Reading a Nanobody Interface on a Rice Cell-Cycle Protein, One Mutation at a Time

The surface covered by this binder is a mixed one: greasy side chains from a helix, a proline-containing loop beside them, and charged residues around both. It belongs to cyclin-dependent kinases regulatory subunit 1 from rice (Oryza), a small protein that binds cyclin-dependent kinases. The binder is a nanobody, a single antibody domain that makes contact through three variable loops (CDR1, CDR2 and CDR3) and parts of its framework. Both the structures and the binding changes described here were computed by a model judging predicted interfaces; none was measured.

Target sequence: MGQIQYSEKYFDDTYEYRHVVLPPEVAKLLPKNRLLSENEWRAIGVQQSRGWVHYAIHRPEPHIMLFRRPLNFQQQQEAAAAAAAQMLPK
Starting nanobody sequence: EVQLVESGGGQVETGGSLRLSCQASGSWSSILVMAWFRQRPGKEREFVATILVSGDYTTYGSSVKGRFTISRDNAKSTVYLQMNSLKPEDTAVYYCYALYPSSESWGQGTQVTVSS

Residues are numbered sequentially along each chain, not by an antibody numbering scheme.

In the starting model, CDR1 placed Leu32 of the binder against Leu29 and Pro31 of the target. In CDR2, Thr50 met target Ala43, and Leu52 lay against target Glu25 and Leu29. In CDR3, Leu99 touched target Glu40, while the backbone of Pro101 hydrogen-bonded to target Arg34. The framework contributed Phe37, against target Asn39 and Ala43, and Glu44, which formed a salt bridge with target Arg50. Each step below was tried on the running best, the best-ranked design up to that point.

The first step was the mutation Ser54 to Asp, in CDR2. It ranked worse than the starting design, which remained the running best. Ser54 had made only slight contact with target Leu29, and with Asp the model gave no reliable placement from which to read contacts. A likely reason is that a negative charge gains little beside a greasy leucine.

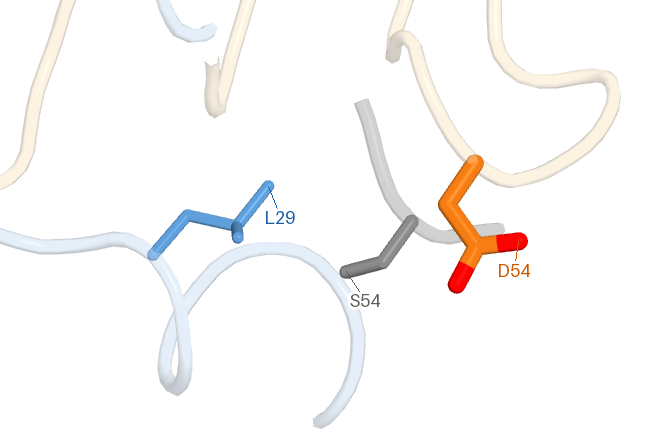
Ser54 to Asp, with the old side chain in gray, the new one in orange and target Leu29 in blue. Only one of the repeated predictions is pictured each time, with dashes for its possible hydrogen bonds; the text follows the consensus of the predictions, so the two can differ.

Next came Leu99 to Lys, in CDR3. It was predicted to weaken binding, so the starting design stayed in place. Leu99 had rested against target Glu40; the Lys variant had no dependable modelled pose. Lys could in principle pair with the negative Glu40, but the prediction suggests that this did not make up for losing a nonpolar side chain.

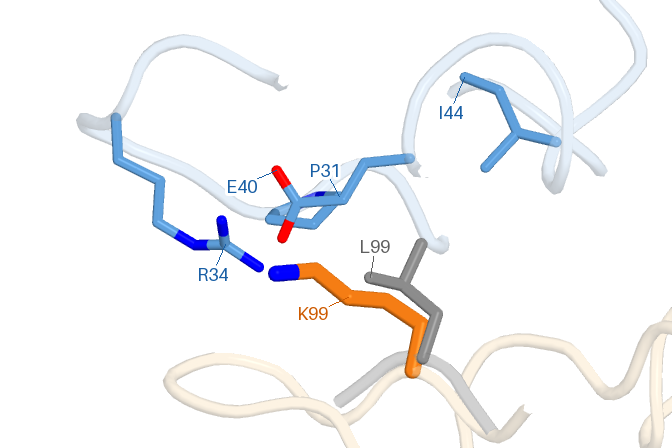
Leu99 to Lys, laid onto the earlier design's pose, with target Pro31, Arg34, Glu40 and Ile44.

The following step changed Thr50 to Val, in CDR2. It ranked worse and was not kept. Thr50 had touched target Ala43, and its side chain had hydrogen-bonded to that residue's backbone. Val is similar in size but has no hydroxyl, so the loss of that hydrogen bond probably mattered, although the variant's own contacts could not be modelled reliably.

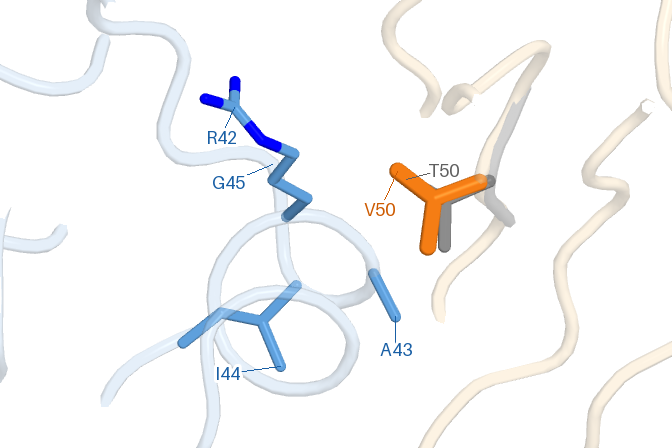
Thr50 to Val, laid onto the earlier design's pose, with target Arg42, Ala43, Ile44 and Gly45.

At the same position, Thr50 to Ala was then tried. This mutation was also predicted to be deleterious, leaving the starting design as the running best. Ala is smaller than Thr and, like Val, lacks the hydroxyl that had bonded to the backbone of target Ala43. That shared loss is a plausible cause, but again the model offered no trustworthy pose to check it against.

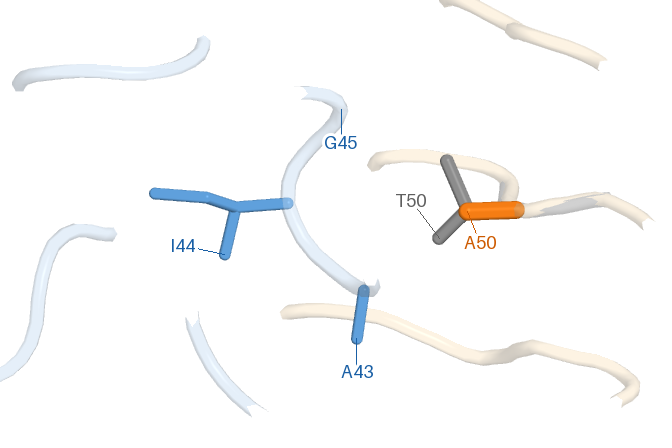
Thr50 to Ala, laid onto the earlier design's pose, with target Ala43, Ile44 and Gly45.

Attention moved to CDR3 with Pro101 to Gln. This mutation ranked far better and became the new running best. Pro101 had offered only its backbone, hydrogen-bonded to target Arg34. Gln101 kept that bond and added more: its side chain lay against target Pro31 and Lys32 and hydrogen-bonded to the backbone of Lys32. The likely gain is a polar side chain where proline had none to offer.

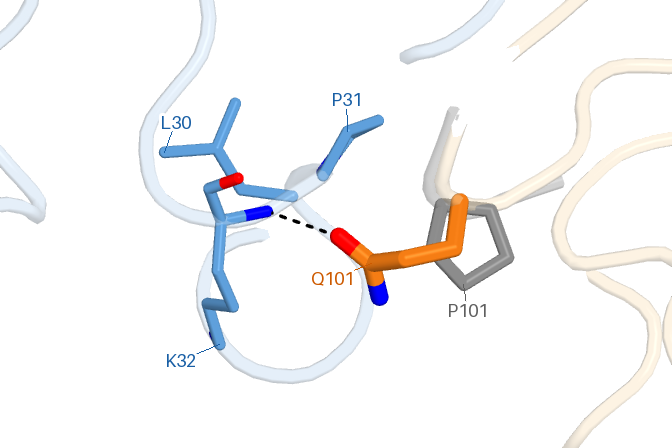
Pro101 to Gln, with target Leu30, Pro31 and Lys32.

With Gln101 carried forward, the neighboring residue was changed, Tyr100 to Leu. The variant ranked worse than the running best and was dropped. The contacts do not explain why: the backbone of residue 100 hydrogen-bonded to target Arg34 both before and after. Leu lacks the aromatic ring and hydroxyl of Tyr, but no modelled contact shows what either had been contributing.

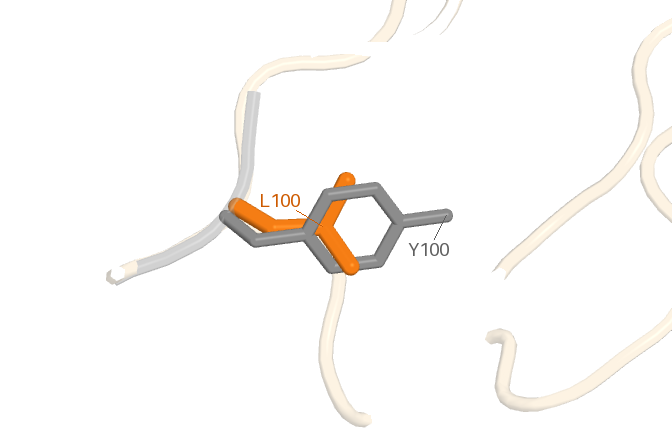
Tyr100 to Leu, with no target residue close enough to be drawn.

Position 101 was then revisited with Gln101 to Val. It was predicted to weaken binding by a large margin, and Gln101 was retained. Gln101 had reached target Pro31 and Lys32 and held hydrogen bonds to Lys32 and Arg34. No settled pose emerged for Val, whose nonpolar side chain cannot form the hydrogen bond that Gln made to the backbone of Lys32, a probable reason for the drop.

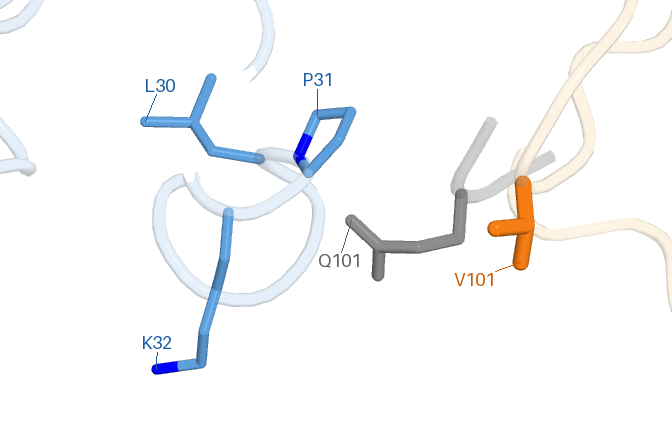
Gln101 to Val, with target Leu30, Pro31 and Lys32.

Thr50 to Phe came next, back in CDR2. It ranked far worse, and the running best did not change. Thr50 still had its contact with target Ala43 and its side-chain hydrogen bond to that residue's backbone. Phe lacks the hydroxyl and is also much larger, so both differences may have counted; the model gave no firm placement to separate them.

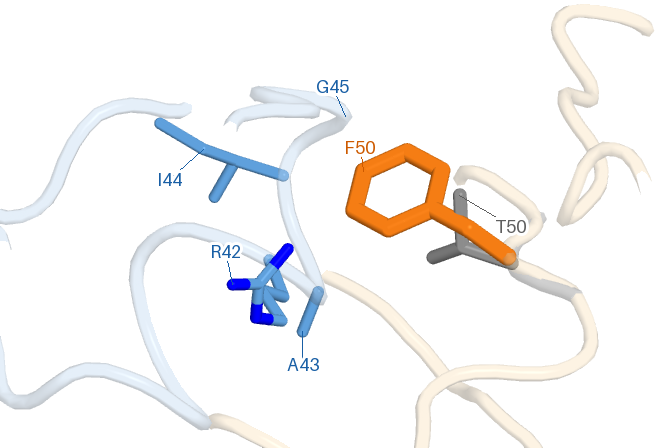
Thr50 to Phe, laid onto the earlier design's pose, with target Arg42, Ala43, Ile44 and Gly45.

In CDR1, Leu32 to Phe was the next mutation. It was predicted to be deleterious, and Leu32 stayed. Here a pose was available, and it showed more contact, not less: Leu32 had touched target Leu29 and Pro31, while Phe32 touched both and Leu30 as well. The contact list therefore does not account for the result. It is a useful reminder that an extra neighbor does not guarantee a better predicted interface.

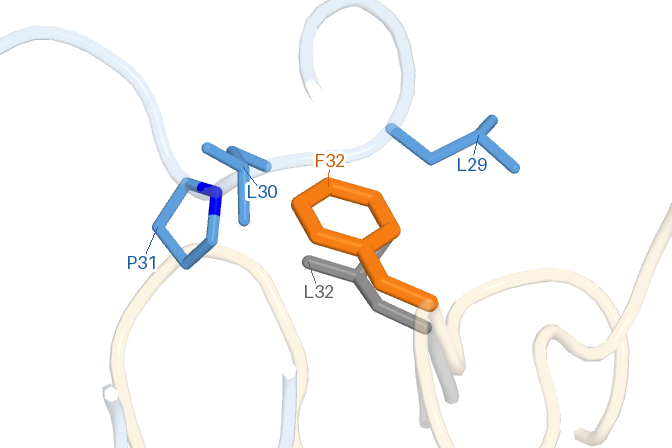
Leu32 to Phe, with target Leu29, Leu30 and Pro31.

The next step reversed a charge in CDR3, Glu104 to Arg. The change ranked far worse and was rejected. Glu104 sat near target Glu40, two like charges that would be expected to repel, so Arg might have looked like a natural partner. The prediction did not bear that out, and without a reliable pose for Arg104 the contacts offer no explanation.

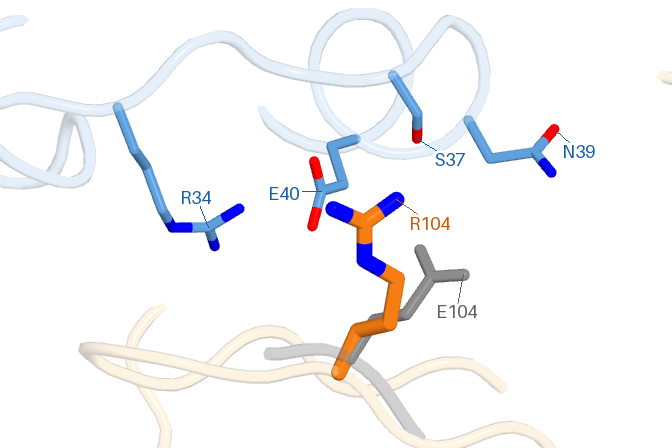
Glu104 to Arg, laid onto the earlier design's pose, with target Arg34, Ser37, Asn39 and Glu40.

Gln101 to Arg followed. This, too, was predicted to weaken binding greatly, and Gln101 was kept. Arg is polar and can form hydrogen bonds, but it brings a positive charge to a place where Gln101 had been meeting target Lys32 and Arg34, both positive as well. Repulsion between like charges is a reasonable inference, though the variant had no dependable pose to confirm it.

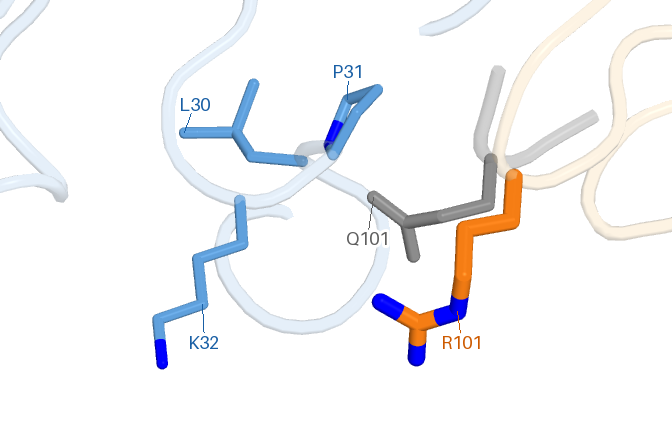
Gln101 to Arg, with target Leu30, Pro31 and Lys32.

Leu99 to His was the next mutation in CDR3. It ranked far worse than the running best, which was left unchanged. In that design Leu99 touched target Pro31 as well as Glu40. His is more polar than Leu and so probably a poorer match for the proline, but its contacts could not be read with any confidence.

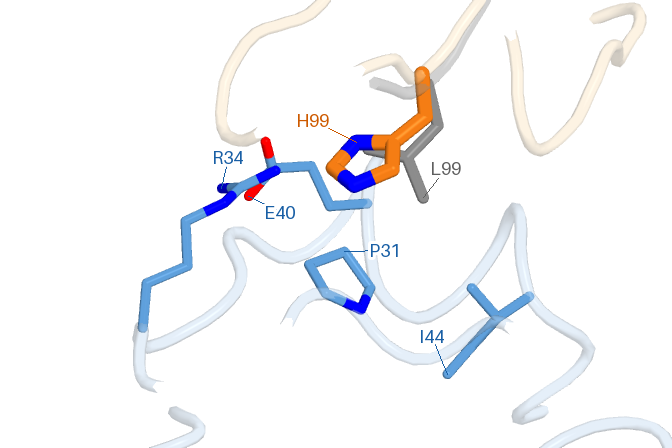
Leu99 to His, laid onto the earlier design's pose, with target Pro31, Arg34, Glu40 and Ile44.

In CDR2, Leu52 was changed to Phe. This mutation was predicted to strengthen binding, and it became part of the running best. Leu52 had been touching only target Leu29; Phe52 met Val26, Leu29 and Ile44. Elsewhere, binder Leu32 lost its contact with Leu29. The larger aromatic side chain likely helped by covering more of this greasy patch.

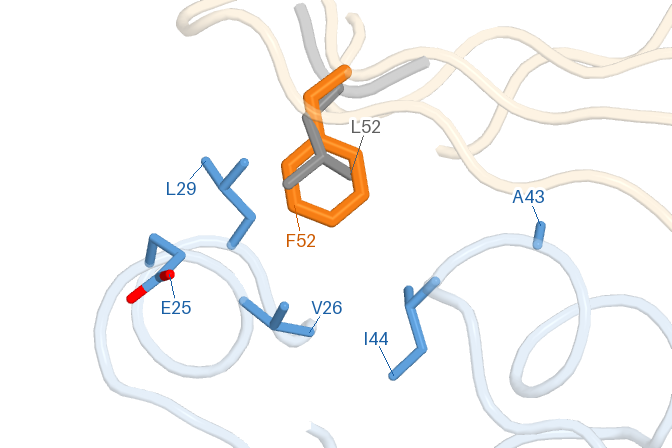
Leu52 to Phe, with target Glu25, Val26, Leu29, Ala43 and Ile44.

Three mutations were then made together: Met34 to Val in CDR1, Thr59 to Tyr in CDR2 and Ser102 to Asp in CDR3. The combination ranked better and became the running best. The clearest change was at position 59, where Thr had only grazed target Gly45 and Gln47, while Tyr touched Ile4 and Gly45 and its side chain hydrogen-bonded to the backbone of Gly2. Residue 34 had no steady target contact before or after, and residue 102 made only slight contact with Arg34 in both forms. Binder Ala35 also gained contact with target Ala43, and binder Tyr57 with Glu25 and Leu29. Because the three were never tested apart, the gain cannot be assigned to any one of them.

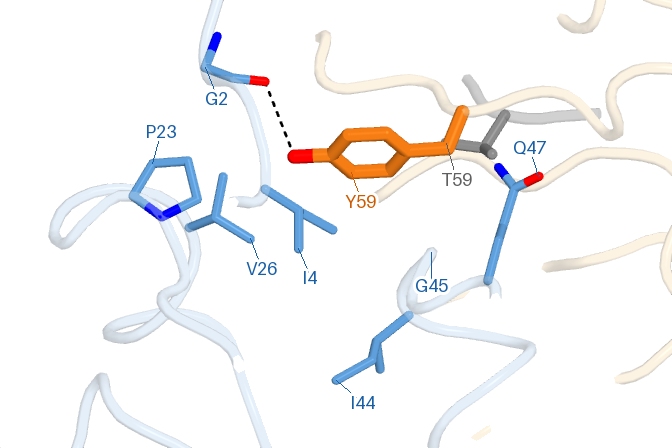
Thr59 to Tyr, from the triple mutation, with target Gly2, Ile4, Pro23, Val26, Ile44, Gly45 and Gln47.

On that design, Thr50 to Tyr was tried. It ranked far worse and was not carried forward. Unlike Val, Ala and Phe, Tyr does have a hydroxyl, yet it too lacked a reliable pose in place of Thr50's contact and hydrogen bond at target Ala43. Its much greater size is the likelier problem.

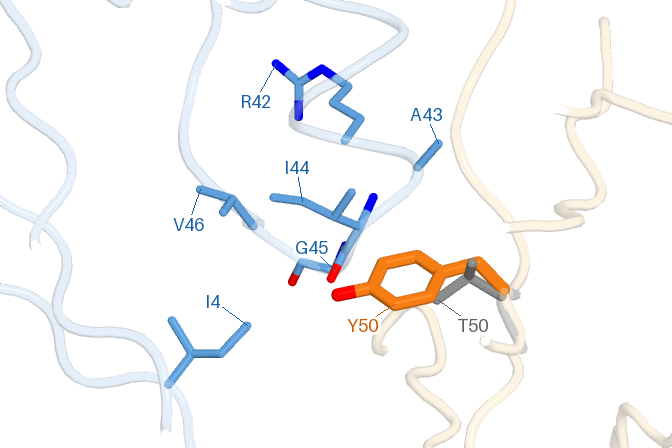
Thr50 to Tyr, laid onto the earlier design's pose, with target Ile4, Arg42, Ala43, Ile44, Gly45 and Val46.

Glu104 to Asp was the next mutation. It was predicted to be neutral, ranking about level with the running best, which was kept. Asp carries the same negative charge on a shorter side chain, and it remained near target Glu40 just as Glu had. Binder Leu32 gained contact with target Leu30, with no clear benefit in the ranking.

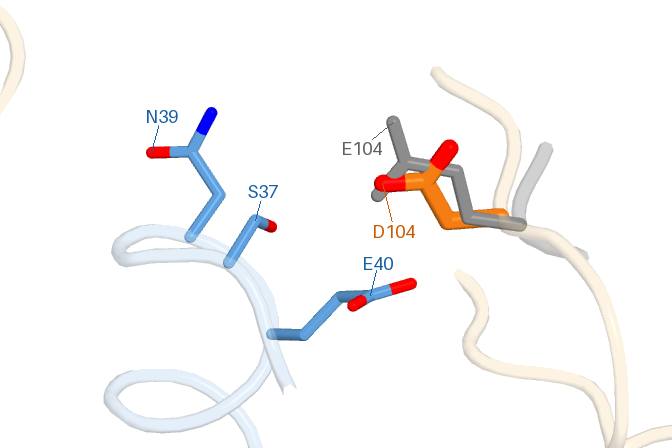
Glu104 to Asp, with target Ser37, Asn39 and Glu40.

No further mutations were tried, so the best design overall was the one formed by the triple mutation, which also carried Phe52 and Gln101. It ranked far better than the starting nanobody, and its predicted interface was a confident one.

Best design sequence: EVQLVESGGGQVETGGSLRLSCQASGSWSSILVVAWFRQRPGKEREFVATIFVSGDYTYYGSSVKGRFTISRDNAKSTVYLQMNSLKPEDTAVYYCYALYQDSESWGQGTQVTVSS

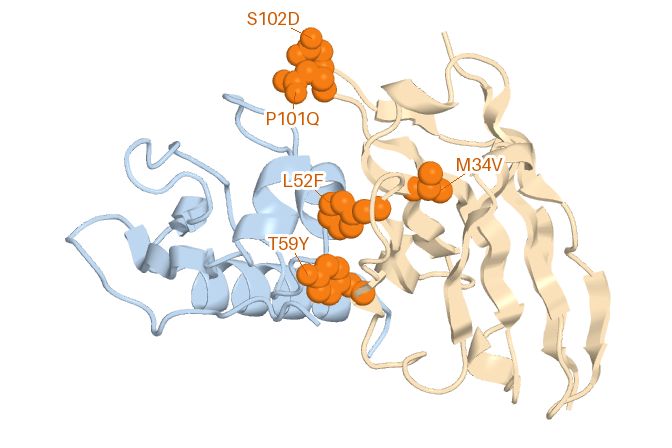
The whole complex of the best design, with the target in pale blue, the binder in pale orange and the side chains that differ from the start as orange spheres.

For this target, the predictions favor a binder that matches each part of the surface with a different kind of side chain. Beside target Ala43, position 50 favored Thr, small and with a hydroxyl; Val, Ala, Phe and Tyr all ranked worse. Against the greasy patch of Val26, Leu29 and Ile44, position 52 favored the larger aromatic Phe over Leu. That preference did not carry over to position 32, near Pro31, where Leu ranked above Phe.

In CDR3, position 101 favored Gln, polar but uncharged, beside Pro31, Lys32 and Arg34; Pro, Val and Arg all fared worse there. Position 99 favored nonpolar Leu over Lys or His, even with Glu40 close by. Position 104 accepted either acidic residue but not Arg, and position 100 favored Tyr over Leu, both for reasons the contacts leave open. Tyr59 looks promising near Gly2 and Ile4, but its share of the combined gain is unknown.

The predictions advise against bulk at position 50, positive charge at positions 99, 101 and 104, and Asp at position 54. Glu44, with its salt bridge to target Arg50, and Phe37, against target Asn39, Arg42 and Ala43, also appear to support the modelled interface, although neither was varied. Whether any of these designs binds in reality remains unknown.